An exposed phenylalanine sits on one helix of the Escherichia coli protein YbaQ, in a site it shares with leucines, tyrosines, a glutamate and a loop bearing arginine and threonine. Here a 91-residue minibinder is mutated against that site. All structures and outcomes are computed predictions, not measurements.

Target: MKQATRKPTTPGDILLYEYLEPLDLKINELAELLHVHRNSVSALINNNRKLTTEMAFRLAKVFDTTVDFWLNLQAAVDLWEVENNMRTQEELGRIETVAEYLARREERAKKVA

Starting binder: MKKYEGKIINIKSDKKEIDVEIHFPVPDIKGNEYYAVAIYPKDKDENSKPKRIRADTDEKMDKLLKKLEELVEKGKDLAEELEYIEEVIEE

This is the structural model for those sequences.
Amino acid sequence: MKQATRKPTTPGDILLYEYLEPLDLKINELAELLHVHRNSVSALINNNRKLTTEMAFRLAKVFDTTVDFWLNLQAAVDLWEVENNMRTQEELGRIETVAEYLARREERAKKVA
Amino acid sequence: MKKYEGKIINIKSDKKEIDVEIHFPVPDIKGNEYYAVAIYPKDKDENSKPKRIRADTDEKMDKLLKKLEELVEKGKDLAEELEYIEEVIEE
Repeated sequence: MKQATRKPTTPGDILLYEYLEPLDLKINELAELLHVHRNSVSALINNNRKLTTEMAFRLAKVFDTTVDFWLNLQAAVDLWEVENNMRTQEELGRIETVAEYLARREERAKKVA
Repeated sequence: MKKYEGKIINIKSDKKEIDVEIHFPVPDIKGNEYYAVAIYPKDKDENSKPKRIRADTDEKMDKLLKKLEELVEKGKDLAEELEYIEEVIEE
């Protein structure tokens, strides 16, 4: 059952509000530190692009964090998106567990015996 | 592990309702860890910007949540009260 309907704070939001703004660090300055085009930083901050694993490594290096810090932020967004996609949830509802399958397979074997 | 990691908490009374999104741990550039908190008033348009605040200890996080529960229960104007919330938790 869904507990929250609100999209979690994205990696771009964390980057903007917890790093760029408090440090008075501009997008072009960060792009230079990351060795990327400023459009890559802009797209991440504006939520037009998901965080990639490579960008997570670059951010972790620049800000002296773990890579997992950034990857876990994106994972939370990704989980929220799947949990709030009705088509995907309907499809997942049709997937049985392996235990359910094995029980069904065993029941069929009893009927043959 | 911390009891608030990656959680959205709904705080509601008959007068007001908010969502509180909590991220922990967030490392600062010195390597210290803090709670990054986003507070969303539900009695405003969904386009309203959340109040974002830091709490650098569990004690301050507990103070923040207690104060938010108090404000929600009393029906206070959250926009005005949230402007000063950082000062309240530092006392």

At the start, binder Val26 and Pro27 rest on that phenylalanine, target Phe69. Binder Tyr34, Ala36 and Arg54 gather around target Glu18, while the binder's second strand meets target Arg6 and Thr9. Each round mutates the current lead, initially this design.

Round 1. What do K16L, P27L, A36T and E80S do together?

Prediction: The set is predicted to be severely damaging and is dropped. No reliable binding arrangement emerges. Binder Pro27 lay against target Thr65 and Phe69, its backbone hydrogen-bonded to target Tyr19, and binder Ala36 touched target Glu18. The other two positions had no stable contact, so P27L and A36T are the likelier causes.

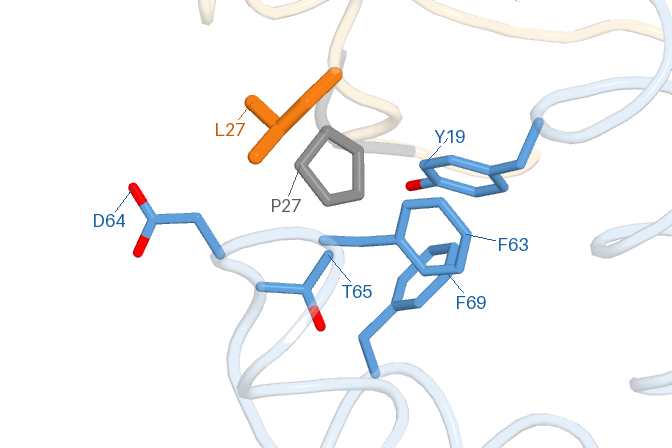
P27L near target Tyr19, Thr65 and Phe69, with the old side chain gray, the new one orange and target residues blue. Here and below, any dashes link polar atoms that lie close in one sampled model; a bond that most other predictions lack is treated as absent in the text.

Round 2. How do E21D, H23Q, Y40H and P41I fare?

Prediction: The combination is predicted to be beneficial and becomes the current lead. The shorter binder Asp21 keeps hydrogen bonds to the side chain and backbone of target Thr9. Binder residue 23 shifts from that threonine to target Ile14 and Leu73. Binder His40 hydrogen-bonds to target Arg6, where tyrosine only made packing contact, and binder Ile41 stays off the interface. The new contacts may explain the gain, but no mutation is isolated.

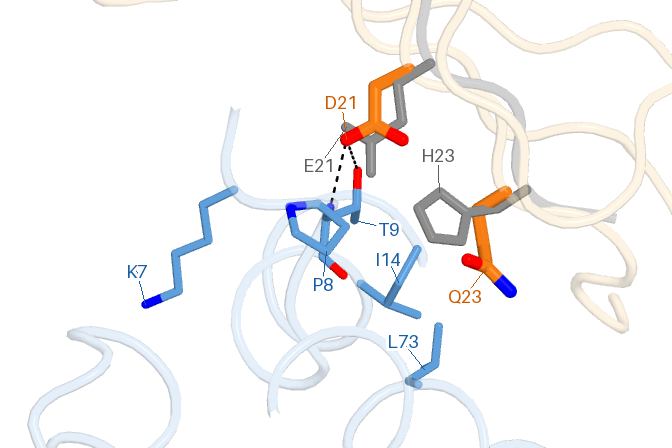
E21D and H23Q with target Pro8, Thr9, Ile14 and Leu73.

Round 3. What follows from D21N, H40Y, E59K and M61L?

Prediction: This variant scores below the current lead and is set aside. The binder docks differently: its Asn21 and Tyr40 give up the hydrogen bonds to target Thr9 and Arg6, and both bond to target Glu18. The two helix mutations make no lasting contact. Binder Asp21 and His40 may therefore help set the orientation.

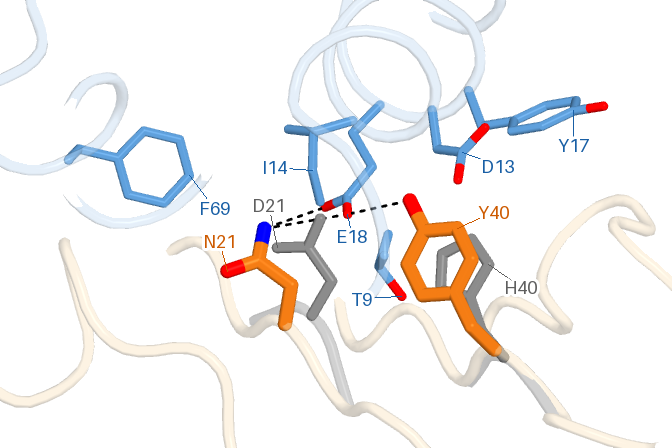
H40Y and D21N with target Thr9, Ile14, Tyr17 and Glu18.

Round 4. What does F24Q do alone?

Prediction: The predicted effect is slightly positive, and the mutation is kept. In its binder loop, Phe24 had no steady partner. Glutamine lies against target Phe69 and Leu73 and hydrogen-bonds to the Phe69 backbone. An amide can offer that bond and a phenyl ring cannot, which plausibly explains the small gain.

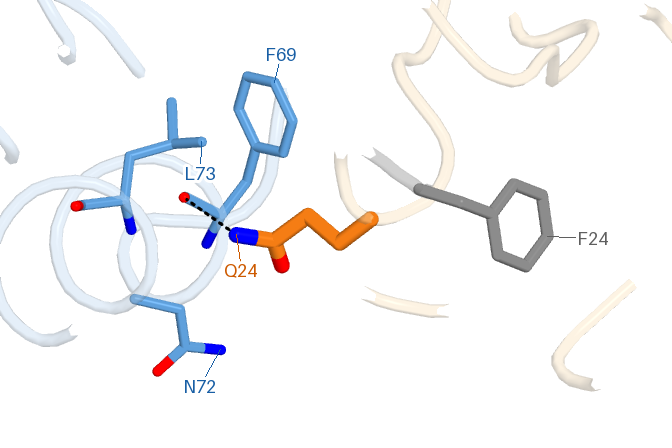
F24Q with target Phe69, Asn72 and Leu73.

Round 5. How does the binder respond to Q24G, P27L, R54K and I89E?

Prediction: The mutations are predicted to be strongly deleterious, so the current lead stays. The binder cannot be placed with confidence. Glycine removes the amide just gained, leucine again replaces binder Pro27, and lysine alters the salt-bridge partner of target Glu18. Binder Ile89 was outside the interface. Proline's ring may hold the third strand in a shape that fits, though the causes cannot be separated.

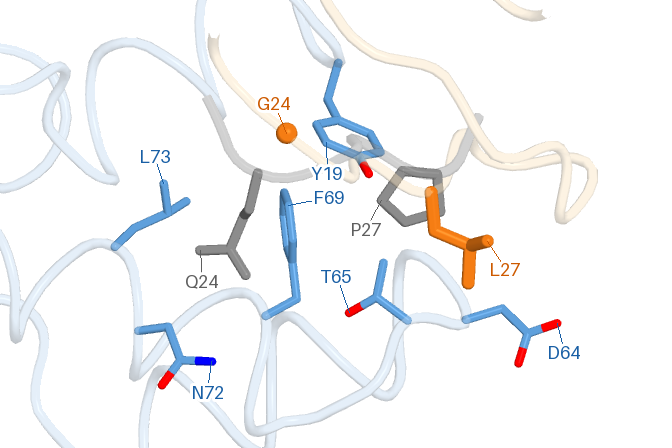
P27L and Q24G with target Tyr19, Thr65, Phe69 and Leu73.

Round 6. What about Q24W, P25M, P27I and R54N?

Prediction: The variant scores far below the current lead and is discarded. No convincing complex forms in the model. Binder residues 24, 25 and 27 all bordered target Phe69, though Pro25 only grazed it. Losing both prolines may loosen this segment, and neutral Asn54 cannot form a salt bridge with target Glu18.

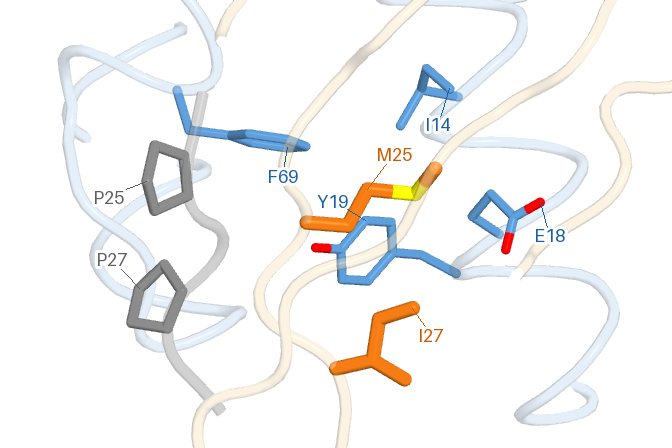
P25M and P27I with target Ile14, Glu18, Tyr19 and Phe69.

Round 7. What is the effect of D43S?

Prediction: The predicted effect is probably negative, and the mutation is not kept. Neither aspartate nor serine in this binder loop holds onto the target. Binder Lys7 newly touches target Met1, but the contacts do not explain the result.

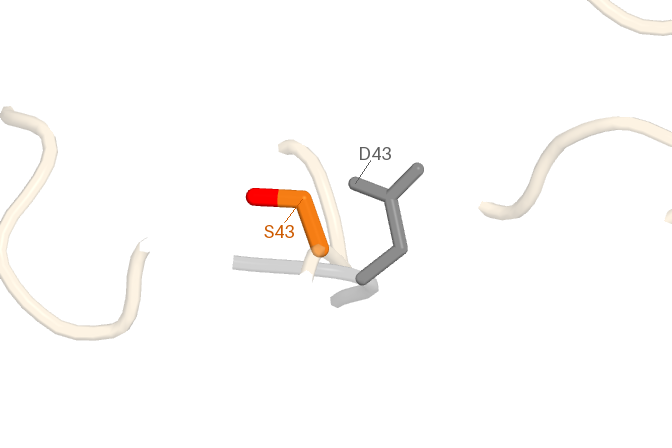
D43S, with no target residue near enough to draw.

Round 8. Where do D19E, I29G, A36T and H40M leave the design?

Prediction: They are predicted to be highly damaging, and none is retained. With no dependable model of the complex, only the old contacts offer clues. Binder Asp19 and His40 held target Arg6, and methionine is a poor substitute for histidine's hydrogen bond. Glycine strips away the side chain that covered target Leu23, while branched threonine may crowd target Glu18.

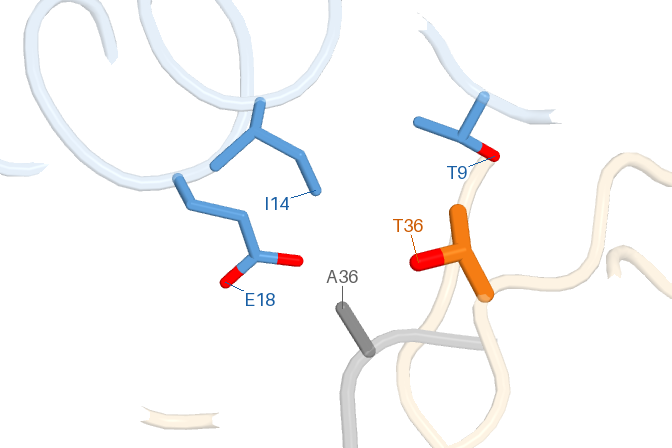
A36T with target Thr9, Ile14 and Glu18.

Round 9. What happens with A38Q, H40E, K49W and R54N?

Prediction: The predicted effect is strongly negative, and the current lead stands. Docking becomes uncertain. The binder loses His40, which bonded to target Arg6, and again the positive charge facing target Glu18. Binder Ala38 only brushed target Thr9, and binder Lys49 had no regular contact. Lost polar pairings or added bulk could be responsible.

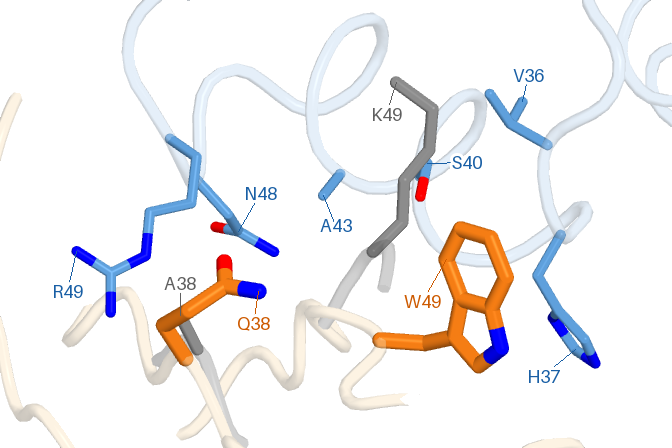
A38Q and K49W with target Val36, His37, Ser40 and Arg49.

Round 10. How do D21S, Q24S, V26I and R54H compare with the current lead?

Prediction: Together they score below it and are dropped. Binder Ser21 hardly reaches target Thr9, and binder Ser24 lets go of target Phe69 and Leu73. Binder Ile26 keeps target Phe69 but trades Tyr19 for Ile14. Binder His54 offers target Glu18 a hydrogen bond in place of a salt bridge. New bonds to target Lys2 apparently do not compensate for the shortened polar side chains.

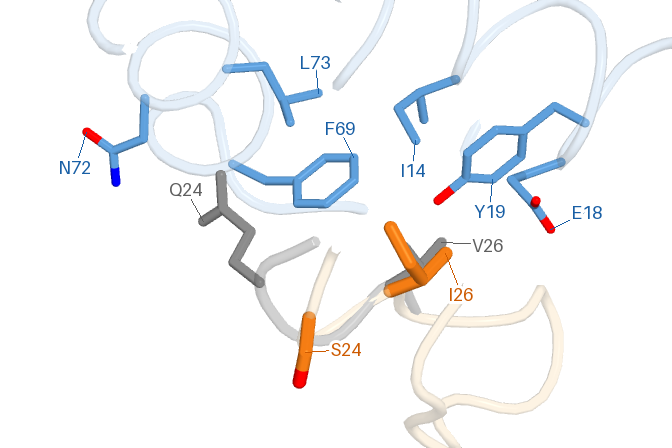
V26I and Q24S with target Ile14, Tyr19, Phe69 and Leu73.

Round 11. What comes of K2E, E5A, M61V and E90N?

Prediction: This set is predicted to be advantageous, and all four mutations carry forward. None of these binder loop and helix positions steadily touches the target before or after, so contacts do not explain the gain. An effect on the binder's fold or overall charge is possible.

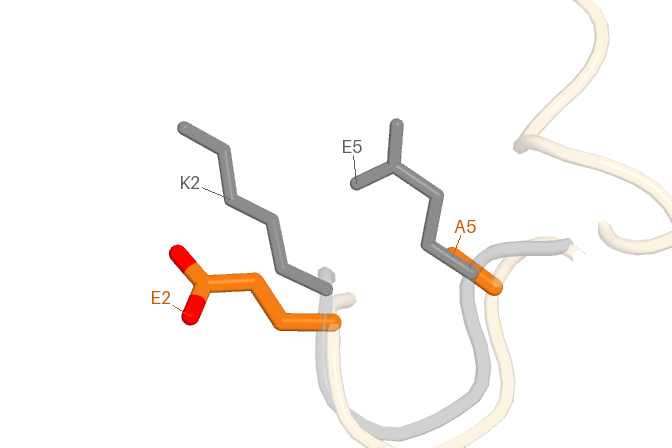
K2E and E5A, with no target residue within drawing range.

Round 12. How does K74E fare?

Prediction: It is predicted to be neutral and is not adopted. This position on the binder's first helix stays out of contact with either charge. Elsewhere, binder Arg52 gains a salt bridge to target Asp13, without evident benefit.

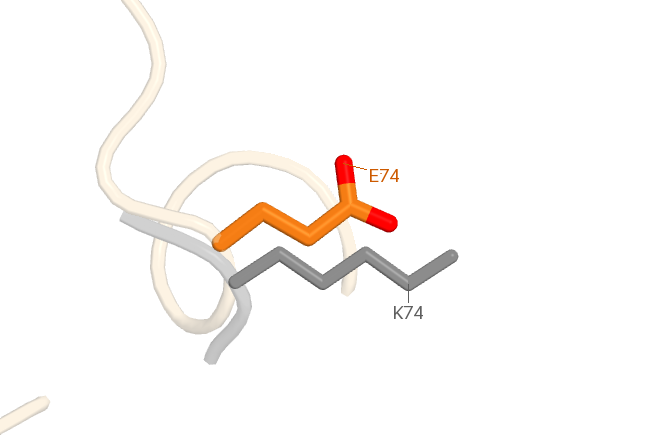
K74E, with no target residue close enough to show.

Round 13. What does D21E do?

Prediction: The mutation is predicted to be tolerated, about level with the current lead, which stays. Binder Glu21 preserves the hydrogen bonds to target Thr9 and adds packing against it and Pro8. Binder Arg52 gains a salt bridge to target Asp13, while binder Asp19 loses its own to target Arg6. Either acid seems to serve, suggesting that round 2 owed its gain to more than E21D.

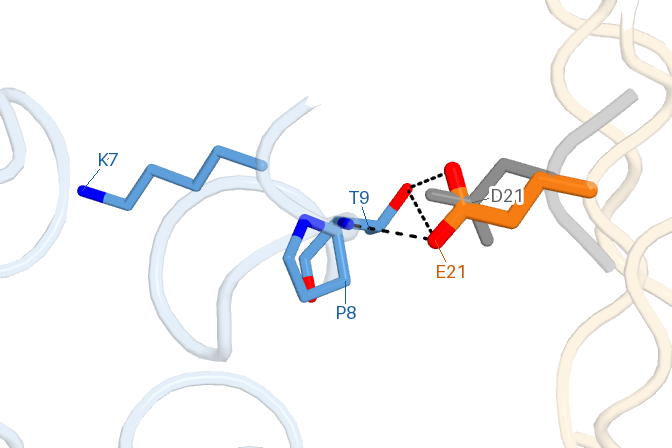
D21E with target Lys7, Pro8 and Thr9.

Round 14. What results from D19W, V26W, A36K and R52S?

Prediction: This variant scores far below the current lead and is rejected. No trustworthy placement is found. Binder Trp19 removes the acid paired with target Arg6, and binder Ser52 is probably too short to reach target Tyr17. Tryptophan may not fit where binder Val26 met target Tyr19 and Phe69, and binder Lys36 may crowd target Glu18 despite its complementary charge.

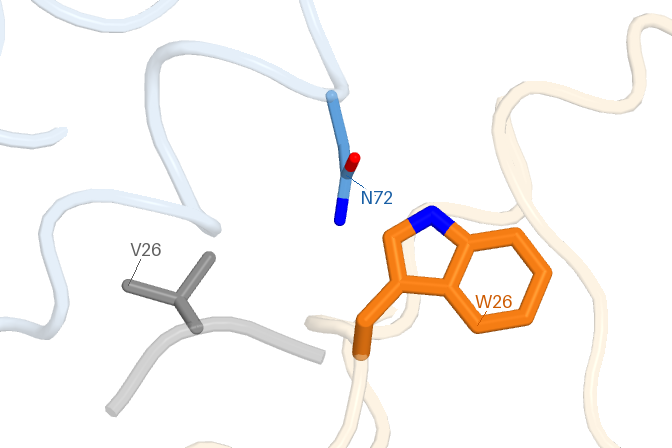
V26W with target Asn72.

The best design is the lead from round 11, which scores far above the start and has a moderately confident predicted interface. It carries K2E, E5A, E21D, H23Q, F24Q, Y40H, P41I, M61V and E90N.

Final binder: MEKYAGKIINIKSDKKEIDVDIQQPVPDIKGNEYYAVAIHIKDKDENSKPKRIRADTDEKVDKLLKKLEELVEKGKDLAEELEYIEEVINE

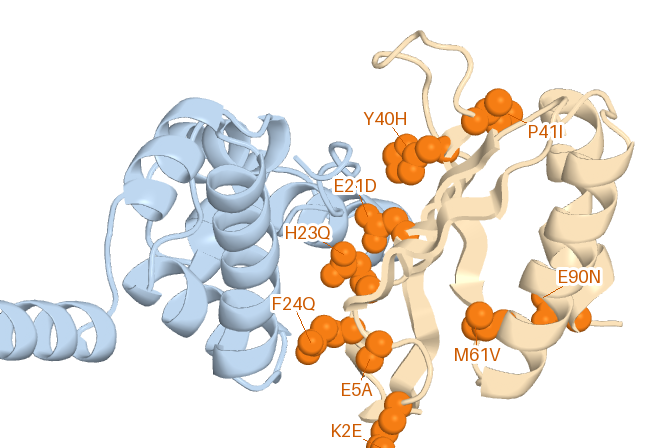
The final complex, with the target pale blue, the binder pale orange and side chains that differ from the start as orange spheres.

Along the target's loop, the predictions favor polar partners: binder Asp19 and His40 for target Arg6, and an acid at binder position 21, with Gln23, for target Thr9. On the patch formed by target Tyr19, Leu23 and Phe69, they favor modest nonpolar side chains, namely binder Val26, Pro27 and Ile29. Glutamine at binder position 24 helps slightly, although its contacts do not persist in the final model. Around target Glu18, the preferred binder keeps a hydrogen-bonding Tyr34, a small Ala36 and a charged Arg54.

The predictions disfavor replacing binder Pro27 or Arg54, enlarging its Ala36 or Val26, and removing its acid at position 21. Each of these cautions is an inference from mutations made in groups.